The starting design was an antibody Fv directed against an ABM domain-containing protein from Thalassotalea.

Starting design: VH: QVQLQQSGAELVKPGASVKLSCKASGYTFTVSFMNWVRQRPEQGLEWIGWIFTANGNIQYNEKFKGKATLTTDTSSSTAYMQLSRLTSEDSAVYFCARLEWFRQLDYWGQGTLVTVSA VL: DIVMTQSPATLSVTPGDRVSLSCRASQSISSRLHWYQQKSHESPRLLIKYASELESGIPSRFSGSGSGSDFTLSINSVEPEDVGVYYCQNGYGDPLTFGAGTKLELK

Target sequence: MIHRVNQFYAADNQAQSLKEFFQELVDYINNSEGCMGCQLLQDEQDDSHFVILEQWQTKEAHQASLNQYPADKMQAAMPLFGKPPEGDYYTLIKE

This is the structural model for those sequences.
């Protein structure tokens, strides 16, 4: 099991729209093969800052889900983002 | 098949401005951050900034604020960088480069040489 | 700004040598470190992303390792076409910053 932690940032005045897009994205991620869980978080002090915590059986399962996401939906969401996202893989050390 | 084709070399006088272009093909222009990078031999590669082609958002390196202005024309899939108030220290090769989602520059243009000479 | 320090500045090699190029970040950048090759009169080319992921089309003699603040690019058997300058790039935060480069040259 591997954890994926992604951070995303909304464009000015797009925080609510990006939140709605991410709520739909979380449903897609939860239905992806090899997904073990997914949590969407919004920064308490910055409505434009989101974190998505994902649990995957393998890195390959995460990458496959990312590559299979509909390109037209991703393209339509692009204007909602303010800057490049950040993301890394983590191993679970302690619960 | 991704290509970034940059405009030709520029020879300009001190105090002038120049506008460089970077025409993209082989991918959907509006899904990426277009970056500009300066290369002077003694200083290596310097990141100038990016423009997000989907919405026009821009991030500048503080060093280049007031020197560089980034724009796009989505109808022609072209990114532009204007350099103003040129001095001999602005003589360099300028690259455009596509930033893939998680901050790597996966495709680069061929570079445009700018020479500032009195 | 995150300062990227590369060493050595120049590395003279013989074809077939195994070589290692060092890159150190001034703070932890996790695995968000990317490597580029620039041959003479060419633009940079992405070699390795996320410290260790080989970019498509790059020869398997190239590999990367490290995390946190210390990273290494390795070439397990240098070929003459590998001559050029190698740059590491911080992918963690803004601004994007590059190391000063390591020049790989033939003896």
């Amino acid at each position: 099991m591997i954890h994926r932690v992604n951070q995303f940032y909304a464009a000015d005045n797009q925080a609510q729209s990006l939140k709605e897009f991410f709520q739909e994205l979380v449903d897609y991620i939860n239905n992806s093969e090899g997904c073990m869980g997914c949590q969407l978080l919004q920064d308490e002090q910055d409505d434009s800052h989101f974190v998505i915590l994902e649990q995957w059986q393998t890195k390959e399962a995460h990458q496959a889900s990312l590559n299979q996401y509909p390109a037209d939906k991703m393209q339509a969401a692009m204007p909602l983002f303010g800057k490049p996202p950040e993301g890394d893989y983590y191993t679970l050390i302690k619960e | 098949q991704v290509q970034l084709q940059q405009s030709g070399a520029e020879l300009v006088k001190p105090g002038a401005s120049v506008k460089l272009s970077c025409k993209a093909s082989g991918y959907t222009f509006t899904v990426s951050f277009m970056n500009w990078v300066r290369q002077r031999p003694e200083q290596g590669l310097e990141w100038i900034g990016w423009i997000f082609t989907a919405n026009g958002n821009i991030q500048y390196n503080e060093k280049f604020k007031g020197k560089a202005t980034l724009t796009t024309d989505t109808s022609s899939s072209t990114a532009y960088m204007q350099l103003s108030r040129l001095t001999s220290e602005d003589s360099a090769v300028y690259f455009c480069a596509r930033l893939e989602w998680f901050r790597q520059l996966d495709y680069w243009g061929q570079g445009t040489l700018v020479t500032v000479s009195a | 700004d995150i300062v990227m320090t590369q060493s050595p500045a120049t590395l003279s090699v013989t074809p077939g040598d195994r070589v290692s190029l060092s890159c150190r970040a001034s703070q932890s950048i996790s695995s968000r470190l990317h490597w580029y090759q620039q041959k003479s009169h060419e633009s940079p080319r992405l070699l390795i992303k996320y410290a260790s992921e080989l970019e498509s089309g790059i020869p398997s003699r190239f590999s990367g390792s490290g995390s946190g603040s210390d990273f290494t690019l390795s070439i397990n058997s240098v070929e003459p076409e590998d001559v050029g300058v190698y740059y590491c790039q911080n992918g963690y935060g803004d601004p994007l910053t590059f190391g000063a480069g390591t020049k790989l040259e033939l003896k």

Numbering is sequential along each chain. Binder residues are labelled heavy or light, and unlabelled residues belong to the target. All structures were predicted, and effects on binding were computed from them rather than measured.

The heavy chain covered the end of a target helix (Q75, M78, P79) and the following loop (F81 to P85), largely with aromatic side chains. Heavy N55, N57 and R103 hydrogen-bonded to the backbone of this stretch, while light R32 formed salt bridges with E86 and D88 on the adjoining strand.

## Round 1

Heavy F102->A removed a CDR-H3 ring that lay against N6, P85, E86 and G87. After this mutation, predicted affinity for the target was lower. Alanine made no lasting contact, probably because it was too short to reach the strands.

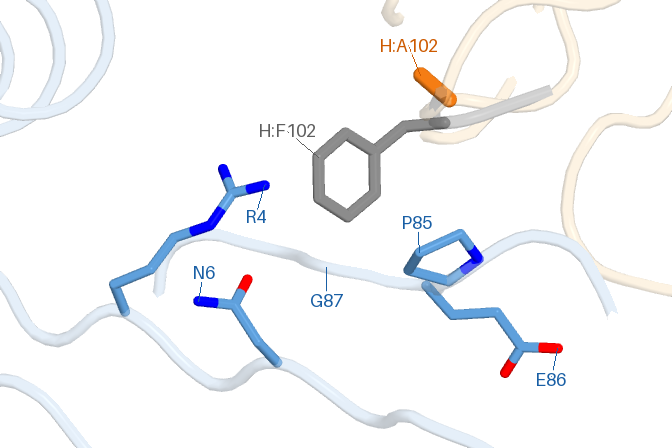
Heavy F102->A near target N6 and P85 to G87, with the old side chain gray, the new one orange and target residues blue. The close-ups each come from a single predicted structure, whose polar contacts are dashed; some don't hold up in repeat predictions, and the text doesn't count them.

## Round 2

Heavy W50->L/L99->F/W101->S replaced residues that touched, respectively, K83 and P84; P84; and F8, M78, F81 and P85. The variant's predicted affinity decreased sharply. It could not be placed reliably on the target, so contacts offered no explanation, although loss of the broad tryptophan surfaces was a plausible cause.

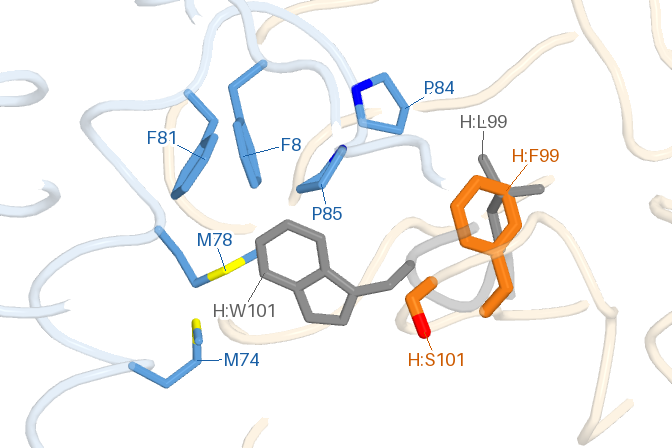
Heavy L99->F/W101->S near target F8, M78, F81 and P84.

## Round 3

Heavy V31->T/F52->N was combined with light E53->I. The valine had touched Q75 and M78, the phenylalanine M78 and F81, and the glutamate nothing consistently. This variant was predicted to bind more strongly and became the baseline.

Heavy N52 hydrogen-bonded to the backbone of M78 and F81, heavy T31 met M74 and Q75, and light I53 rested against K59 and Y89. Heavy T30 also gained a hydrogen bond to Q75. Pairing an amide with exposed backbone and adding nonpolar contact may both have helped, but no mutation was tested alone.

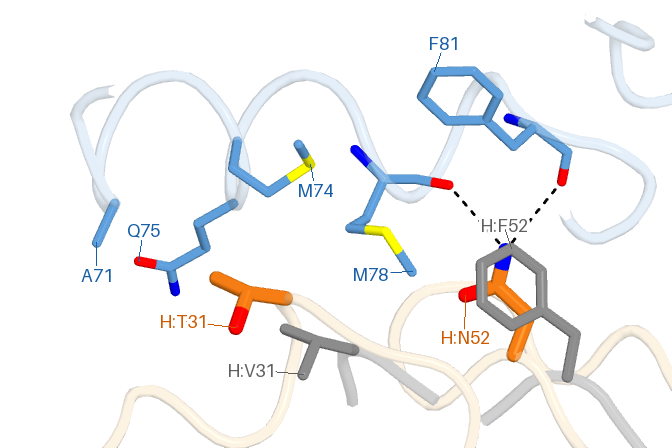
Heavy V31->T/F52->N near target M74, Q75, M78 and F81.

## Round 4

Heavy F33->Y/F102->D/R103->G altered a ring on M78, K83 and P84, a ring spanning N6, F8, L66 and P85 to G87, and an arginine bonded to E86 and the P84 backbone. Afterwards, modelled affinity was about the same, and the baseline was kept.

Heavy D102 formed a salt bridge with R4, and heavy Y33 hydrogen-bonded to the K83 backbone. These gains, with removal of a positive charge near K83, may have offset the lost contacts.

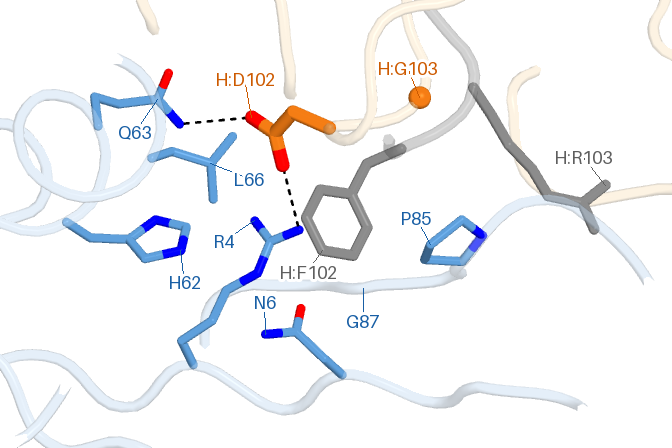
Heavy F102->D/R103->G near target R4, N6, L66 and P85.

## Round 5

Heavy N57->I replaced a CDR-H2 amide that hydrogen-bonded to the G82 backbone. Computed affinity increased, and the mutation was carried forward. Isoleucine lay against G82 and reached A11, suggesting that nonpolar contact across these loops was worth more than the hydrogen bond.

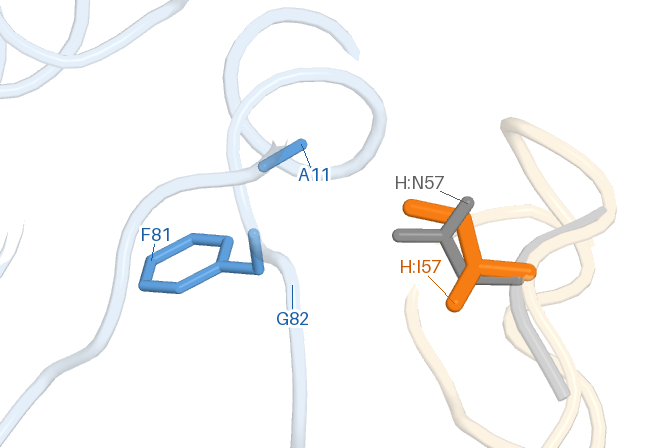
Heavy N57->I near target A11, F81 and G82.

## Round 6

Heavy N52->W/I57->M/W101->S changed the residues contacting, respectively, the M78 and F81 backbone; A11 and G82; and L66 and M74. The variant was expected to bind far less strongly, and no reliable complex emerged. Tryptophan may have crowded the site that asparagine had fitted, but its effect could not be separated from the others.

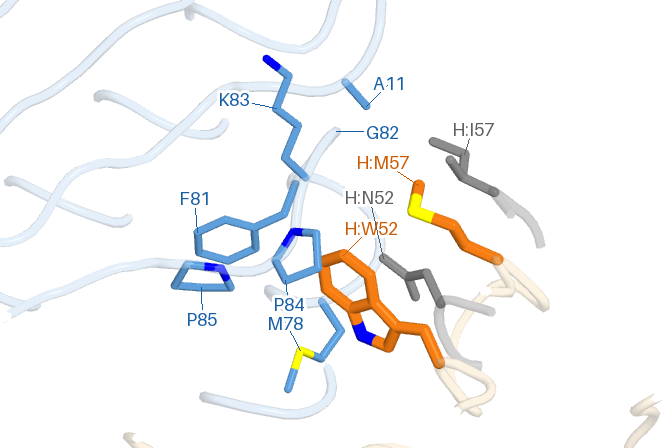
Heavy N52->W/I57->M near target A11, M78, F81 and G82.

## Round 7

Heavy F33->P/W101->Y/R103->K replaced the ring on M78, K83 and P84, the tryptophan on L66 and M74, and the arginine holding P84 and E86. After these mutations, predicted affinity was much lower. The binding orientation was uncertain, leaving no contacts to interpret. Proline may have distorted CDR-H1, besides removing an aromatic surface.

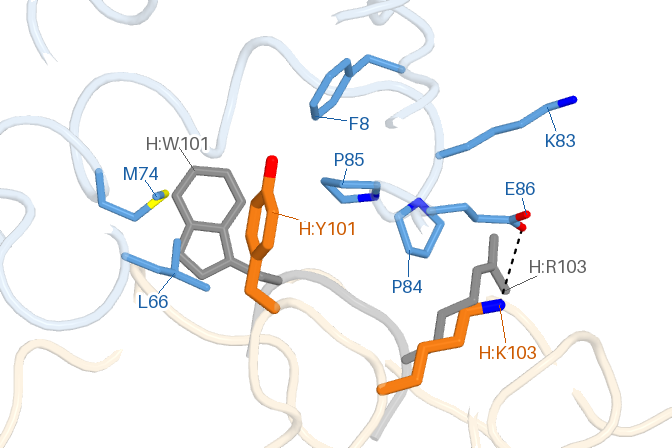
Heavy W101->Y/R103->K near target L66, M74, P84 and E86.

## Round 8

Heavy F102->Y accompanied light R32->I/Y92->F. The phenylalanine had covered the patch around N6 and P85, the arginine had paired with E86 and D88, and the tyrosine had grazed E86. Modelled affinity was roughly maintained, and the baseline stood.

Heavy Y102 kept much of the packing and hydrogen-bonded to N6. Light I32 touched D88 without a salt bridge, while light S31 gained a hydrogen bond there, so gains and losses may have cancelled.

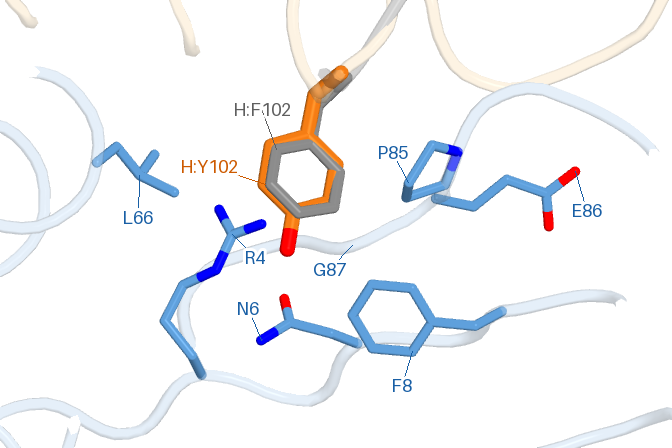
Heavy F102->Y near target R4, N6, L66 and P85.

## Round 9

Heavy F102->V put a small branched residue in place of the ring contacting N6, F8, L66 and P85 to G87. The variant was predicted to bind less strongly. Valine only brushed R4 and P85 to G87. Like alanine, it apparently offered neither the reach of a ring nor the compensating charge of aspartate.

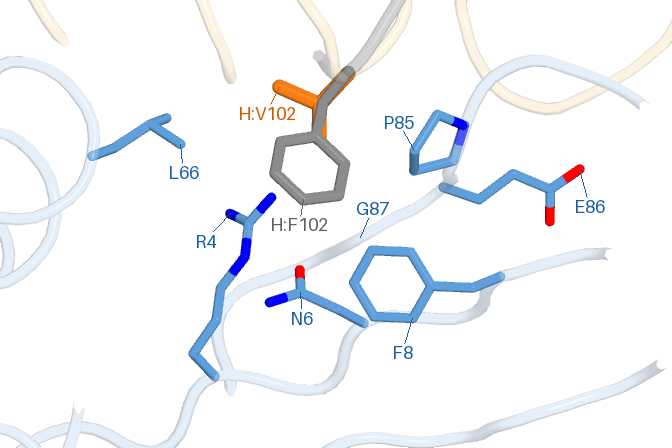
Heavy F102->V near target R4, N6 and P85 to G87.

## Round 10

Heavy T30->Y/L99->M was paired with light Y50->W. The threonine had hydrogen-bonded to Q75, the leucine had touched P84, and the tyrosine had hydrogen-bonded to R4 while lying against R4 and Y89. Afterwards, computed affinity was about the same, and the mutations were not retained.

Each replacement still touched its predecessor's partners, and light W50 added G87. Preserved packing may have made up for the missing hydrogen bonds.

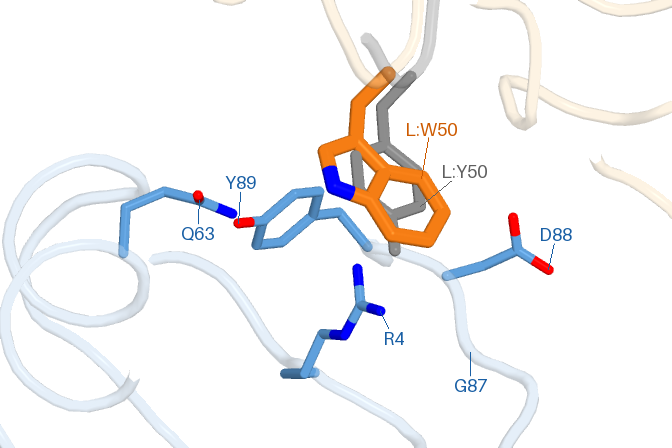
Light Y50->W near target R4, G87 and Y89.

## Round 11

Heavy S32->G, at a residue skimming M78, was combined with light Y50->N/I53->G, at residues covering R4, K59 and Y89. Predicted affinity decreased greatly. Neither new light-chain residue held the target, light K49 lost its hydrogen bond to Q63, and heavy F102 left F8 and L66. Bulk in CDR-L2 therefore seemed to support this whole side of the interface.

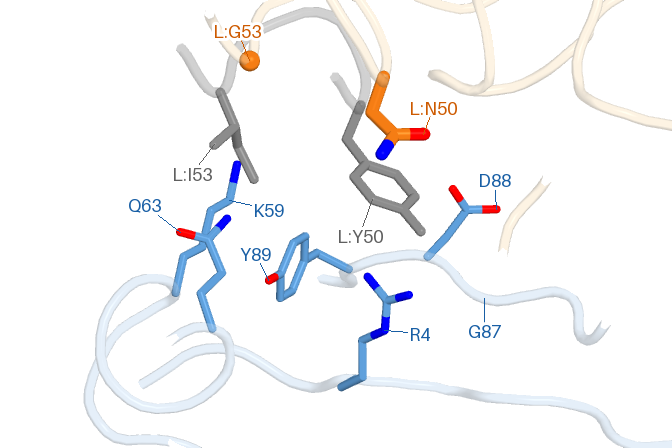
Light Y50->N/I53->G near target R4, K59, Q63 and Y89.

## Round 12

Heavy F102->V with light Y50->I/Y92->F altered the ring around N6 and P85, the ring on R4 and Y89, and a marginal contact with E86. The variant was expected to bind much less strongly. Heavy V102 scarcely reached R4, and light I50 kept only Y89. The drop exceeded that for valine alone, plausibly because R4 had also lost its aromatic partner.

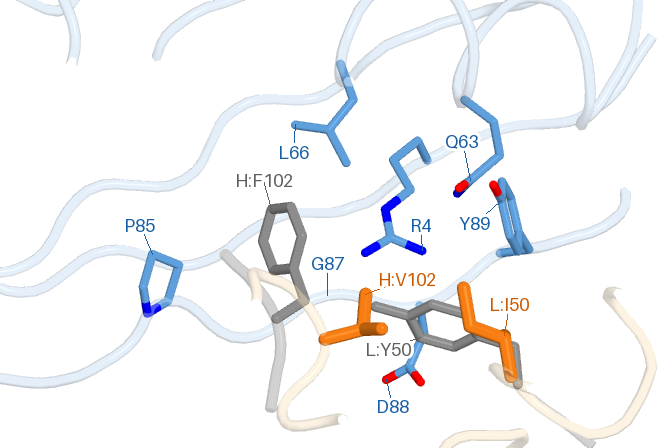
Heavy F102->V and light Y50->I near target R4, P85 and Y89.

## Round 13

Heavy T28->I/W101->H was made with light S30->N. The threonine had touched Q75 and the tryptophan L66 and M74, while the serine had hardly reached D88. After these mutations, predicted affinity was higher, and the variant became the baseline.

Heavy I28 extended to A71, light N30 hydrogen-bonded to D88, and heavy H101 retained L66. The added peripheral contacts probably contributed, though individual effects were unresolved.

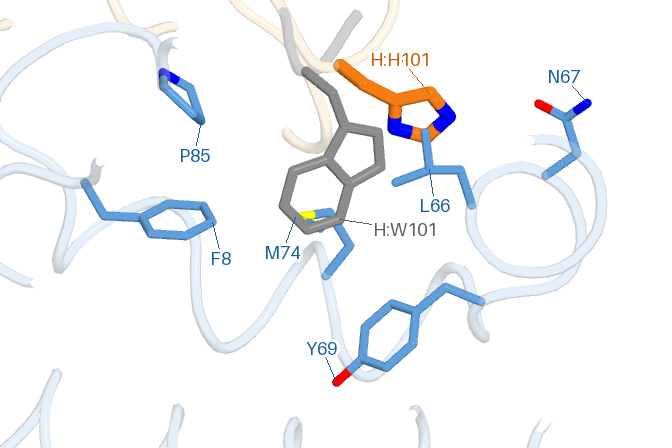
Heavy W101->H near target L66, Y69 and M74.

## Round 14

Heavy F29->L/F102->D/R103->G changed a residue without stable contact, the ring on R4, N6, L66 and P85 to G87, and the arginine on P84 and E86. Modelled affinity was approximately maintained, and the baseline was unchanged. Heavy G103 made no persistent contact, but heavy D102 paired with R4 and hydrogen-bonded to the G87 backbone. As in round 4, polar interactions appeared to substitute for packing.

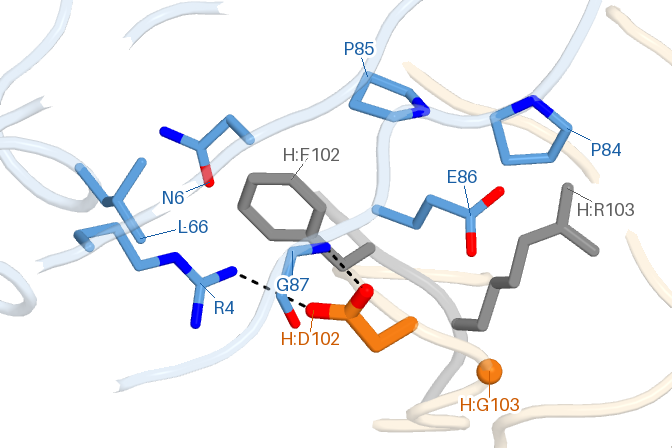
Heavy F102->D/R103->G near target R4, P84, E86 and G87.

## Round 15

Heavy F33->Y/W50->F was joined by light S52->T. Both rings had rested on K83 and P84, heavy F33 also on M78, and the serine had grazed K59. The variant was predicted to bind less strongly.

Heavy Y33 added a hydrogen bond to the K83 backbone, but heavy F50 lost K83, and light T52 remained marginal. Since the tyrosine had been tolerated in round 4, loss of the tryptophan was the likelier cause.

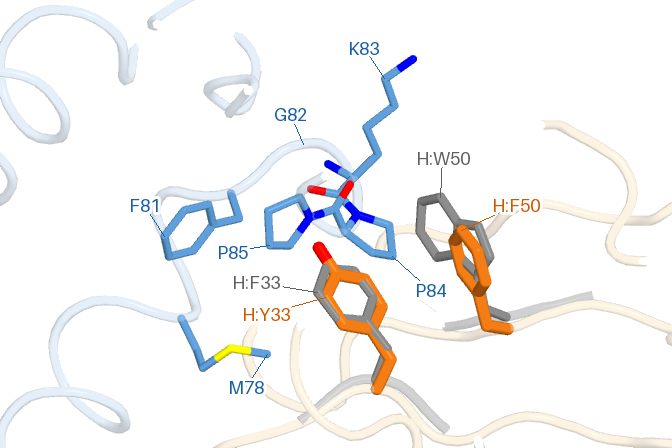
Heavy F33->Y/W50->F near target M78, K83 and P84.

## Round 16

Heavy S32->H/I58->T with light S52->D involved serines that just reached M78 and K59, respectively, and an isoleucine without lasting contact. Afterwards, computed affinity was about the same, and the baseline was kept. The new residues stayed peripheral, which probably explained the result, although contacts shifted elsewhere, notably around heavy F102.

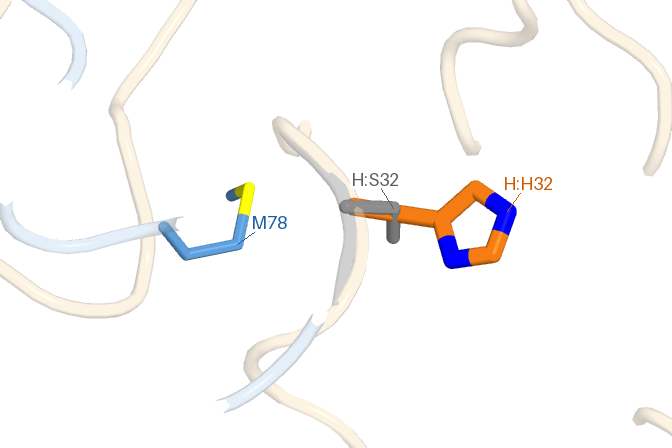
Heavy S32->H near target M78.

## Final design and target preferences

The round 13 variant was the best overall, with a confidently modelled interface and far stronger predicted binding than the start. It carried heavy T28->I/V31->T/F52->N/N57->I/W101->H and light S30->N/E53->I.

Final design: VH: QVQLQQSGAELVKPGASVKLSCKASGYIFTTSFMNWVRQRPEQGLEWIGWINTANGIIQYNEKFKGKATLTTDTSSSTAYMQLSRLTSEDSAVYFCARLEHFRQLDYWGQGTLVTVSA VL: DIVMTQSPATLSVTPGDRVSLSCRASQSINSRLHWYQQKSHESPRLLIKYASILESGIPSRFSGSGSGSDFTLSINSVEPEDVGVYYCQNGYGDPLTFGAGTKLELK

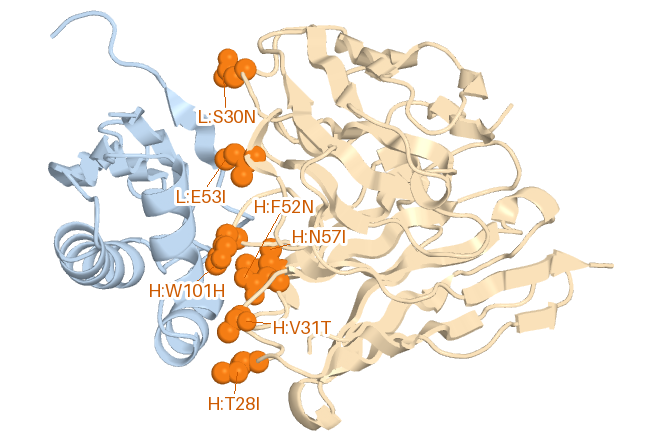
The whole final complex, with the target pale blue, the binder pale orange and side chains that differ from the start as orange spheres.

Along the target's M78 to P84 stretch, the predictions favored aromatics at heavy 33 and 50, preferably tryptophan at the latter, and backbone-binding asparagines at heavy 52 and 55. Isoleucine at heavy 57, against A11 and G82, was the only gain isolated to a single mutation. On the strand side, they favored an aromatic at light 50 for R4 and Y89, a nonpolar residue at light 53, and a ring at heavy 102, where aspartate served comparably alongside heavy G103. Heavy I28, T31 and H101 against the helices, and light N30 at D88, belonged to favorable combinations.

The predictions disfavored small nonpolar residues at heavy 102 and combinations that shrank heavy 50, light 50 or light 53. Combinations placing serine or tyrosine at heavy 101, proline at heavy 33 or tryptophan at heavy 52 also fared poorly, although none of these mutations was tested alone.